# Designing an antibody Fv against a DUF4160 domain-containing protein

This site on a DUF4160 domain-containing protein poses a mixed chemical problem. Acidic side chains lie among hydrophobic ones, beside exposed backbone and an arginine-bearing helix, so an antibody must repay the cost of stripping water from charged and polar groups. All structures and outcomes here are model predictions, not experimental measurements.

Target sequence: MPRISEFYGIAVYIYYRDHNPPYFHAIYGDSEAVIDIRSGAILEGSLPRRAGKLVAEWRELHRDELLADWALAESQQPLLPIEPLD

Starting Fv: VH: QVQLVQSGAEVKKPGSSVKVSCKASGGSISEYPTGWVRQAPGQGLEWVGSVYEKYGITNYARKFQGRVTITADKSSNIAYMELTSLRFEDTAVYYCARKEYYDSEDEVIGQNYGFGVWGQGTTVTVSS VL: QSALTQPPSASGSPGQSVTISCTGTYNDIGRDFSVSWYQQHAGKVPKLMIFEKSFRPSGVPDRFSGSKSGNTASLTVSGLQAEDEADYYCSSRAGIFSGTVFGGGTKLTVL

Co-folded model of the target and the binder:
């Protein structure tokens, strides 16, 4: 399970599917959401509002790194960790 | 108010294909996922698959993988489900249904609404 | 039958409470995914009664309530009325990007 970041109890993962657009998973406790990397829209699932806000801030800071990790996953290569939210 | 209106009943032979349409009015087919749910006579609800056209996302139930194609056309505001290689057990009422999102400022955000709007259903009968 | 297990039937007298269970696995109900409940009267289309485990859409009476514990979701119908006689289906995600799953349904009879 390729965890790429973790902050404030939120774990972030990329699980590649043969699909476009690029997305990532955010898990907080028993909640999970799938988030579009480019737009930040929640595609599936839900998060508590506070966790969702933190994930949105983190995504804005690291959008290019998330796209790069998506490309690595697409090529079945090891993912790079991304700096946690401060 | 969003409404979903489906195409009419179909009678098909085994081995053929059926394509059911689902036209949305009062809202965009693209902005929310459209799911397809079937119900065989006297049986329960069975999810077939869904499409979220805005983001190019489709999901199919494993038992239909390879036989079903679900699409949505933003310009006509119509979703489609095509099921191929029809069998007798595919005889069912096929519903399209729209997922809507609930965003609560006090609790949760995301895709946390079930199928809130349903089409009237399309009866597909597979007989020889 | 289905991936989510419901009792095939349930019954109660008017004014009583009835609880319908829906048991799945960690990968669906247990992961705190959105759990929904649908009511279907004979010959009618399904109606969403509960979403996100416990929330009611506008227009659904507050005598319908939902809860979840571990791998089991529950629908409770209090103050049972004759019009509550219907089939009830639970629904959950079958896993990440594995789509949606329905329970086998529970026929609720009002005695």

Numbering is sequential along each chain. Binder residues are marked VH or VL, and unmarked residues belong to the target. Each round modifies the parent, the best design so far.

In the starting model, CDR-H3 hydrogen-bonds to Leu47 and Arg49, VH Tyr55 rests on Asp36, Ala41 and Leu43, and VL Arg31 forms a salt bridge with Glu32.

## Round 1

With VL p.Asp32Pro/p.Phe33Asn, the binder is predicted to bind about as strongly as the parent. In CDR-L1, proline extends the old contact with Asp30 to Ser31 and Glu32. Asparagine, replacing an unengaged phenylalanine, touches Ser31 and makes a backbone hydrogen bond with Asp30. These extra contacts bring no clear benefit, and the parent stays.

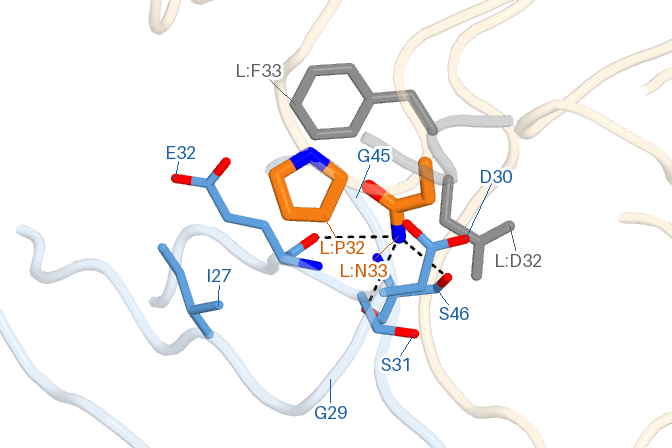
VL p.Asp32Pro/p.Phe33Asn near Asp30, Ser31 and Glu32, with old side chains gray, new ones orange and target residues blue. Throughout, dashed lines are the polar contacts of just the one model drawn; a bond that most other predictions lack is treated as absent in the text.

## Round 2

Adding VH p.Thr58Ile/p.Gln111Asp should make binding tighter. In CDR-H3, VH Gln111 only grazes Ile42, Leu43 and Gly45, whereas the aspartate makes a backbone hydrogen bond with Gly45. VH 58 has no steady contact either way, but VL Ile96 gains packing against Glu44. Better backbone pairing may help, although neither replacement is isolated. Both are carried forward.

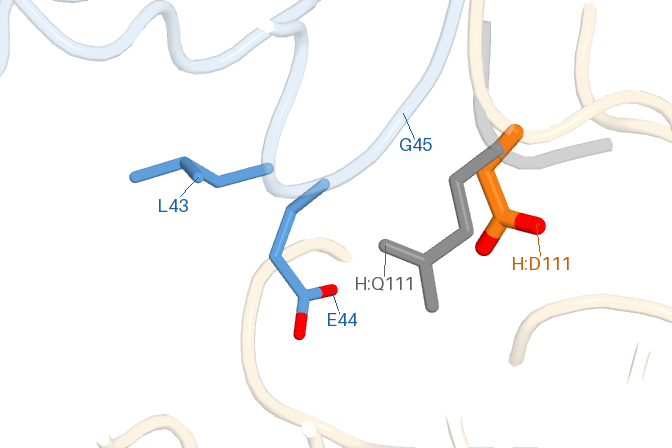
VH p.Gln111Asp beside Leu43, Glu44 and Gly45.

## Round 3

The VH p.Ile57Arg/VL p.Ile96Thr mutant should bind more avidly than the parent. In CDR-H2, VH Ile57 merely brushes Asn20 and Pro21. The longer arginine packs against Asn20 and Leu43, while the VH Ile58 backbone and VH Asn59 gain hydrogen bonds to Asn20. In CDR-L3, threonine gives up the isoleucine's packing on Glu32, Val34 and Glu44. Firmer anchoring at Asn20 plausibly outweighs that loss. This design becomes the parent.

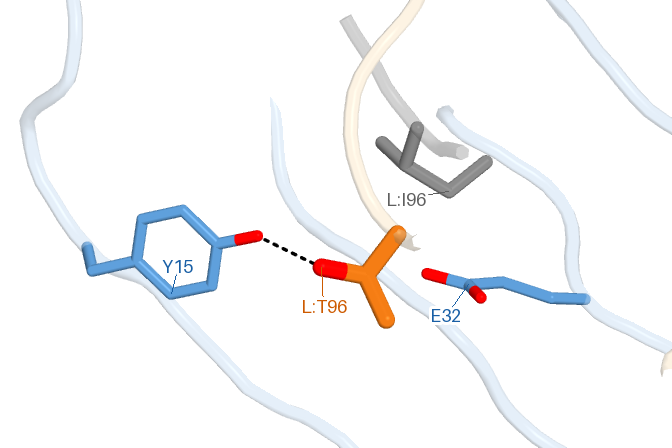
VL p.Ile96Thr near Tyr15 and Glu32, with the old binder laid onto the new pose.

## Round 4

For VH p.Gly110Asp/VL p.Arg31Tyr, the prediction is a large loss of affinity. The model cannot place this variant reliably, so explanations rest on the parent. Tyrosine cannot reproduce the salt bridge from VL Arg31 to Glu32, and VH Gly110 lies by Ile42, Gly45 and Ser46, where a side chain may not fit. The parent is kept.

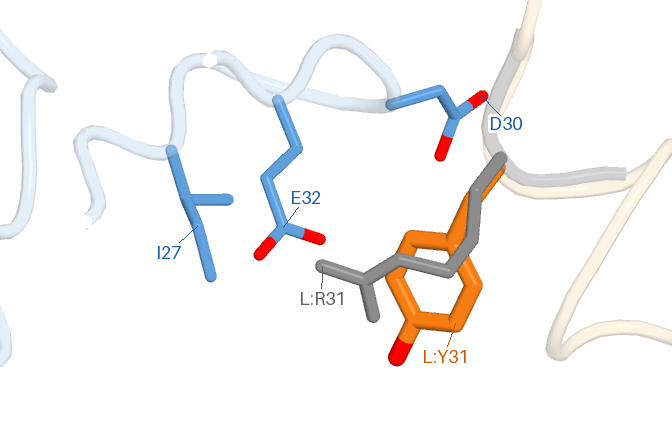
VL p.Arg31Tyr near Asp30 and Glu32, with the variant laid onto the parent's pose.

## Round 5

In this model, VH p.Arg57Ile/p.Ile109Thr appears to leave the binder much worse at binding. Isoleucine at VH 57 still contacts Asn20 and Leu43 but lacks arginine's charge. Threonine at VH 109 keeps the Ile42 contact and the backbone bond with Leu47, but no longer packs against Arg49 and Gly52. The contacts do not reveal which replacement matters more, and neither is kept.

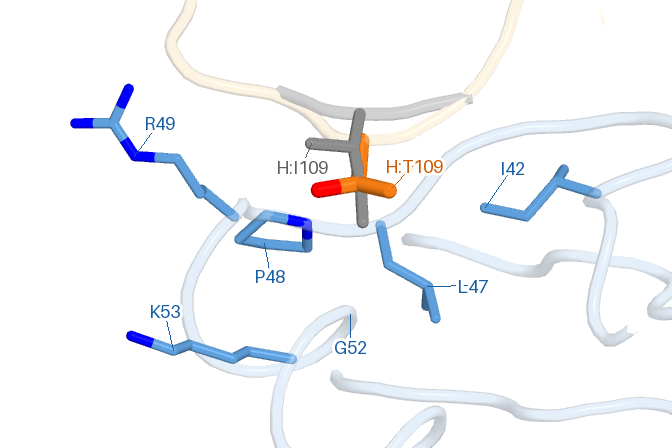
VH p.Ile109Thr among Ile42, Leu47, Arg49 and Gly52.

## Round 6

With VH p.Glu107Tyr/VL p.Ser98Ile, the binder is predicted to bind more weakly than the parent. Tyrosine trades the glutamate's backbone bond with Arg49 for packing on Leu47 and Pro48, and VL 98 shifts its contact from Glu44 to Tyr23 and Val34. VH residues 104 to 106 now hydrogen-bond to Arg49, but VH Ile109 loses Leu47, Ile42 and Gly52. CDR-H3 seems to slip into a less favorable register. The parent stands.

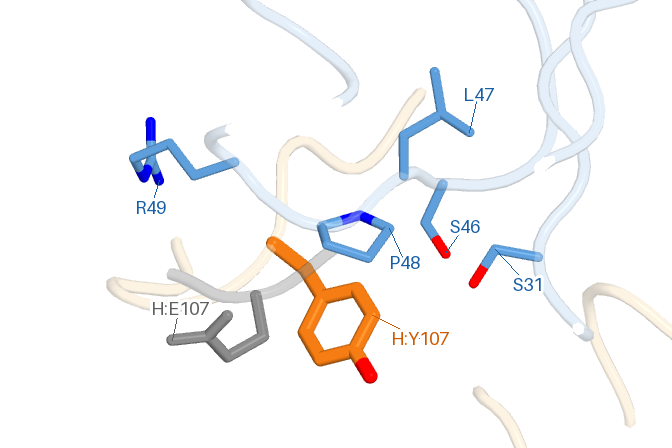
VH p.Glu107Tyr near Leu47, Pro48 and Arg49, with the old binder laid onto the new pose.

## Round 7

Adding VH p.Asn59Leu/VL p.Arg31Lys/VL p.Arg93Glu should make binding far weaker. No dependable complex emerges. Leucine lacks the amide with which VH Asn59 can bond to Asn20, and lysine keeps the charge facing Glu32 but changes its geometry. Glutamate at VL 93 would turn a salt bridge with Glu44 into repulsion. Any of these could contribute, and all are discarded.

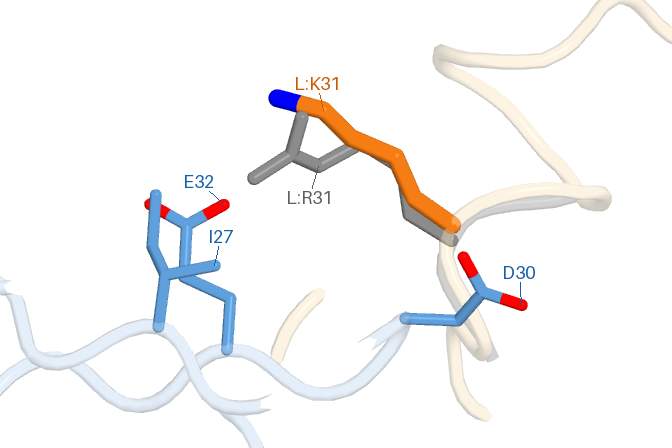
VL p.Arg31Lys near Asp30 and Glu32, with the variant laid onto the parent's pose.

## Round 8

The VH p.Glu107Tyr/VL p.Thr96Gly mutant should bind less avidly than the parent. VL 96 is marginal to the interface before and after. Tyrosine again lies on Leu47 and Pro48, this time with a backbone bond to Arg49. The Leu47 bond passes from VH Ile109 to VH Val108, and VH Asp111 loses its bond with Gly45. A similar slip with a different accompanying replacement points toward the tyrosine. The parent is unchanged.

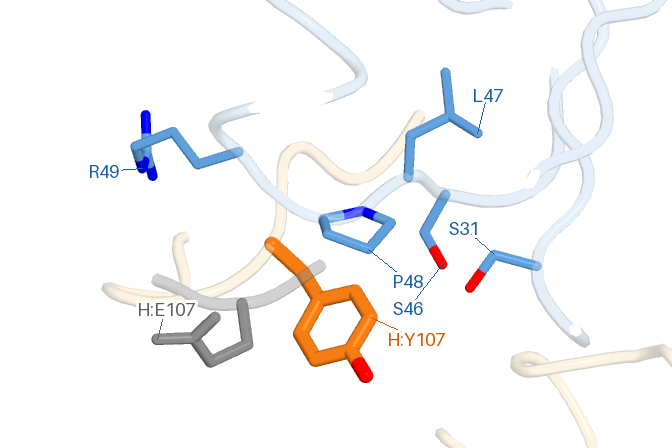
VH p.Glu107Tyr beside Leu47, Pro48 and Arg49, with the old binder laid onto the new pose.

## Round 9

For VH p.Tyr52Gly/VL p.Phe33Leu/VL p.Thr96Leu, the prediction is a large loss of affinity. The variant's placement is uncertain. In the parent, VH Tyr52 grazes Leu43, VL Phe33 packs against Glu32, and VL Thr96 skims Tyr15, His25 and Glu32. Removing the aromatic rings may loosen the loops, but these modest contacts cannot establish a cause. None of the replacements is retained.

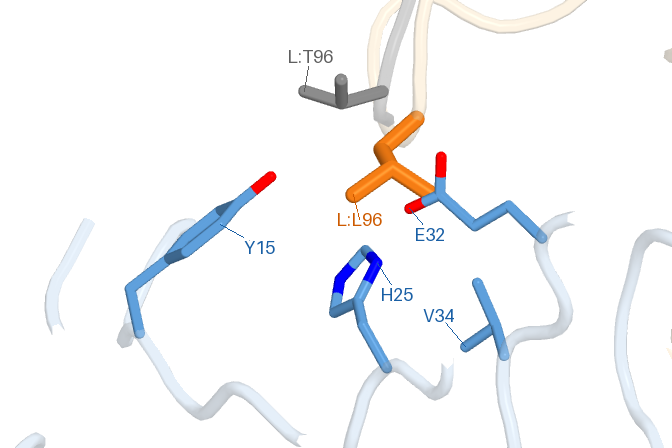
VL p.Thr96Leu near Tyr15, His25, Glu32 and Val34, with the variant laid onto the parent's pose.

## Round 10

In this model, VH p.Tyr52Ser/p.Gly56Phe/p.Val108Ile appears to leave the binder much worse at binding. Serine loses the tyrosine's faint touch on Leu43. VH 56 still only brushes Asn20 and Pro21, and VH 108 still skims Ser46 through Arg49. The contacts do not explain so large a drop, though replacing a loop glycine can strain the backbone. The parent remains.

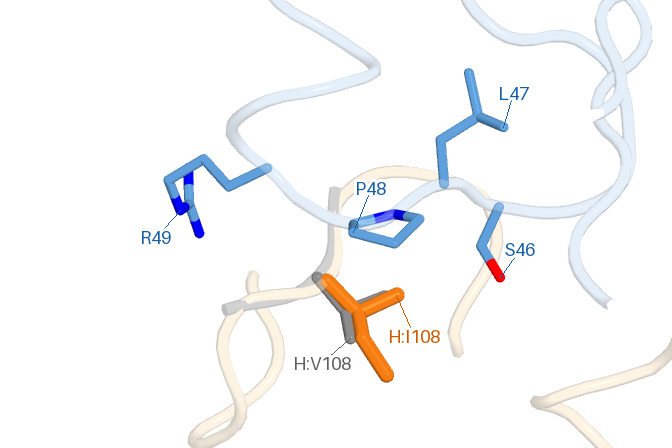
VH p.Val108Ile alongside Ser46, Leu47, Pro48 and Arg49.

## Round 11

With VH p.Glu107Tyr/VL p.Phe97Ile, the binder is predicted to bind more weakly than the parent. VL 97 leaves Tyr15 and Arg17 for Glu32, Ala33, Val34 and Glu44. Tyrosine once more exchanges the Arg49 backbone bond for packing on Leu47 and Pro48, and VH Ile109 loses its hold as in round 6. The recurrence suggests that this ring disturbs CDR-H3 pairing. The variant is set aside.

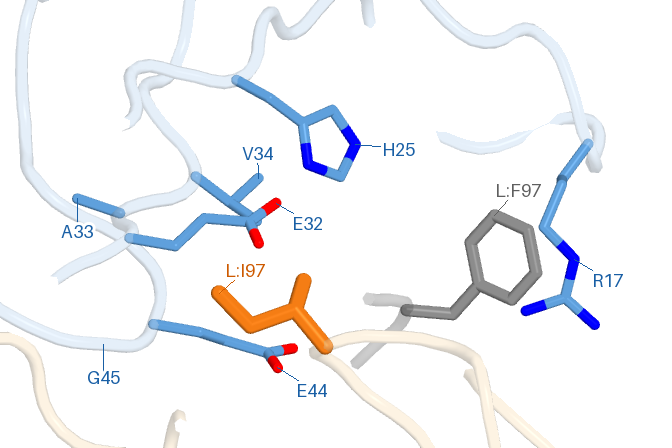
VL p.Phe97Ile near Arg17, Glu32, Val34 and Glu44.

## Round 12

Adding VH p.Arg57Gly/VL p.Phe97Tyr should make binding far weaker. The model settles on no trustworthy arrangement. Glycine removes the side chain that reaches Asn20 and Leu43, while tyrosine adds a hydroxyl to the ring that rests on Tyr15 and Arg17. Lost packing or an unsatisfied hydroxyl could each be costly. The parent is retained.

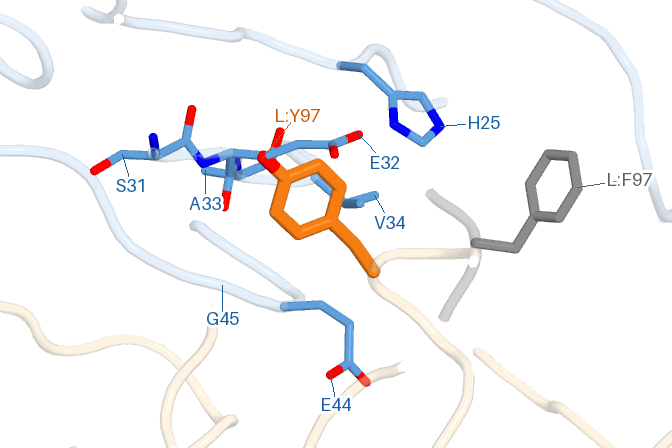
VL p.Phe97Tyr near His25, Glu32, Val34 and Glu44, with the variant laid onto the parent's pose.

## Round 13

The VH p.Arg57Asn/VL p.Gly30Ala mutant should bind much less avidly than the parent. The shorter asparagine keeps Leu43 but loses Asn20, and the hydrogen bond from VH Asn59 to Asn20 also disappears. VL 30 makes no steady contact in either form. A weakened Asn20 anchor is a plausible cause, though alanine could also distort CDR-L1. Neither is adopted.

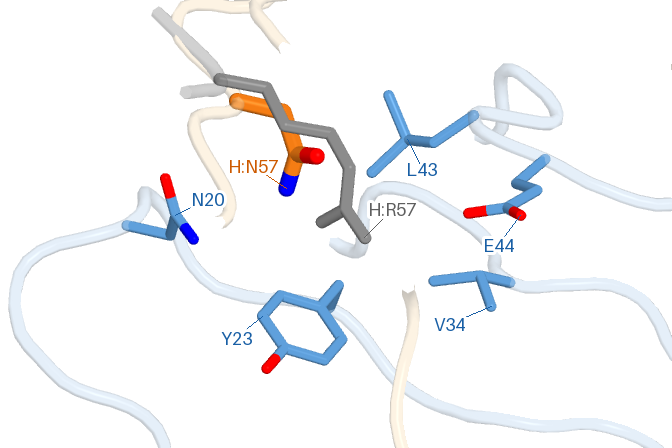
VH p.Arg57Asn near Asn20, Leu43 and Glu44.

## Round 14

For VH p.Gly110Lys/VL p.Arg93Tyr, the prediction is a large loss of affinity. Tyrosine still packs against Glu44 but cannot form the arginine's salt bridge. Lysine grazes only Ile42, where glycine also approaches Gly45 and Ser46. Neighboring VH Asp111 escapes the like charge of Glu44 but loses its bond with Gly45. Both lost charge pairing and crowding may contribute. The parent stays.

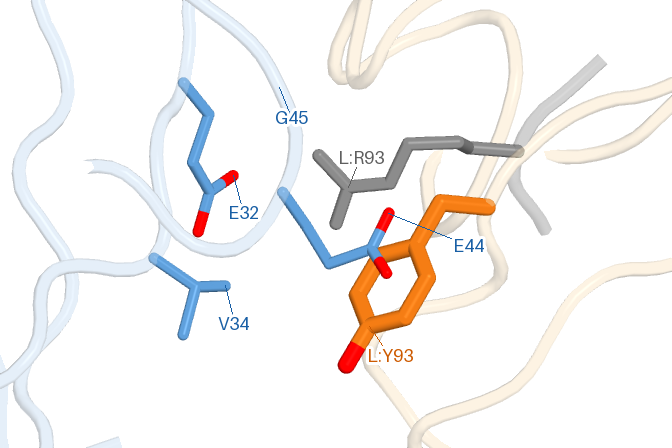
VL p.Arg93Tyr near Glu32, Val34, Glu44 and Gly45.

## Round 15

In this model, VH p.Ile109Thr/VL p.Ala94Thr/VL p.Thr96Gly appears to leave the binder better at binding. VH Thr109 gives up packing on Ile42, Arg49 and Gly52 but preserves the backbone bond with Leu47, and VH Glu105 gains a backbone bond to Arg49. VL 94 remains out of contact and VL 96 remains marginal. VL Phe97 now lies against Glu32, Val34, Glu44 and Gly45, perhaps because glycine lets CDR-L3 resettle.

No replacement earns sole credit, but all three are carried forward. Since VH Thr109 is tolerated here, suspicion in round 5 shifts toward the loss of VH Arg57.

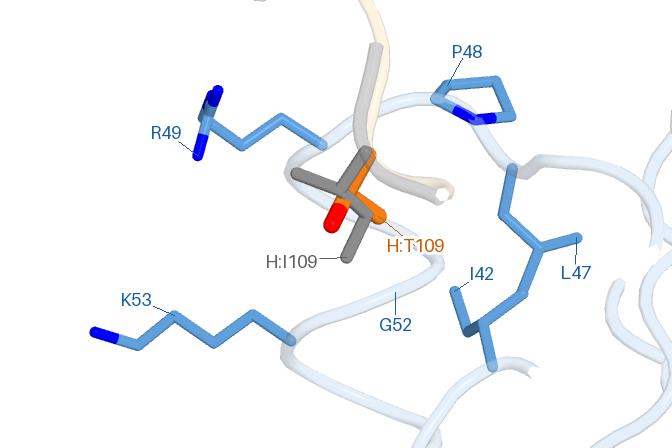
VH p.Ile109Thr near Ile42, Leu47, Arg49 and Gly52.

## Round 16

With VL p.Gly30Arg/p.Phe97Ile, the binder is predicted to bind much more weakly than the parent. Isoleucine contacts only Arg17, abandoning the patch that phenylalanine covers at Glu32, Val34, Glu44 and Gly45. The new arginine finds no steady partner, and adjacent VL Arg31 loses its salt bridge with Glu32. Both light-chain anchors seem compromised, and the parent is kept.

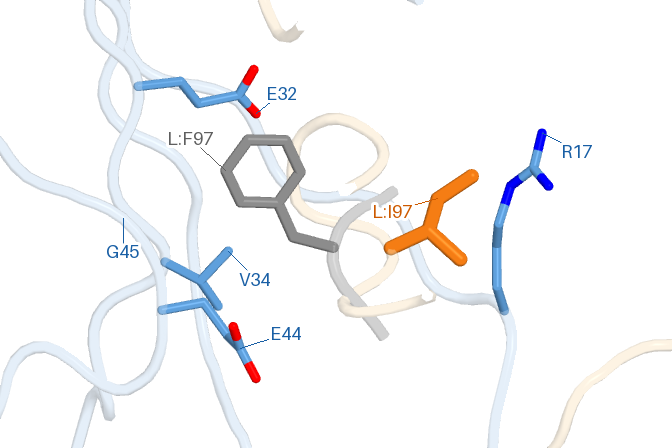
VL p.Phe97Ile near Arg17, Glu32, Val34 and Glu44.

## Round 17

Adding VH p.Tyr52Leu/p.Arg57Ile should make binding far weaker. Leucine only grazes Leu43, against which the tyrosine packs, and isoleucine keeps Asn20 but loses Leu43. CDR-H3 also shifts. It gains other contacts, but breaks the VH Lys99 salt bridge with Glu44 and the backbone bonds from VH Glu107 to Arg49 and VH Thr109 to Leu47. Packing around Leu43 may therefore help position the whole heavy chain. The parent stands.

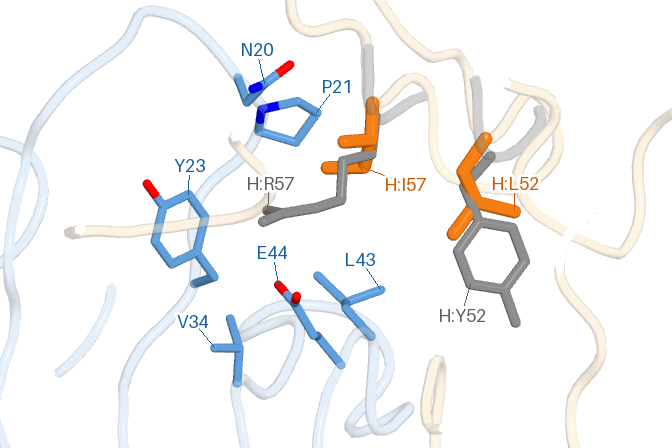
VH p.Tyr52Leu/p.Arg57Ile near Asn20, Pro21, Leu43 and Glu44.

## The resulting design

The best design comes from round 15. It carries VH p.Ile57Arg/p.Thr58Ile/p.Ile109Thr/p.Gln111Asp and VL p.Ala94Thr/p.Ile96Gly. Its interface is modelled with confidence, and it is predicted to bind far better than the starting Fv.

Final Fv: VH: QVQLVQSGAEVKKPGSSVKVSCKASGGSISEYPTGWVRQAPGQGLEWVGSVYEKYGRINYARKFQGRVTITADKSSNIAYMELTSLRFEDTAVYYCARKEYYDSEDEVTGDNYGFGVWGQGTTVTVSS VL: QSALTQPPSASGSPGQSVTISCTGTYNDIGRDFSVSWYQQHAGKVPKLMIFEKSFRPSGVPDRFSGSKSGNTASLTVSGLQAEDEADYYCSSRTGGFSGTVFGGGTKLTVL

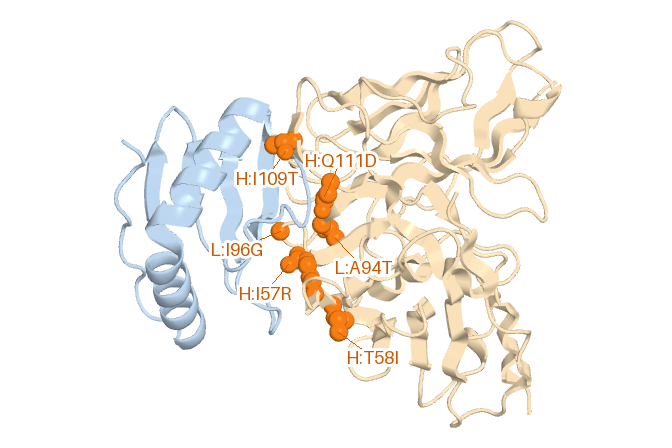
The final complex, with the target pale blue, the binder pale orange and side chains that differ from the start as orange spheres.

## What the target wants

The predictions favor backbone pairing along Leu47 to Arg49, supplied by VH 105 and 107 to 109. Register appears to matter more than hydrophobic bulk, since threonine suffices at VH 109. Around Leu43 and Asn20, they favor tyrosines at VH 52 and 55, a long arginine at VH 57 and a hydrogen-bonding asparagine at VH 59. The acidic residues call for positive partners: VL Arg31 for Glu32, and VL Arg93 and VH Lys99 for Glu44. VL Phe97 provides an aromatic face over Val34 and its neighbors, while VL 96 can be small.

The predictions disfavor tyrosine at VH 107, shortening VH Arg57, removing the ring at VH 52, disrupting the salt bridges, and adding side chains at VH Gly110 or VL Gly30. Because every round combines replacements, these position-by-position preferences remain inferences.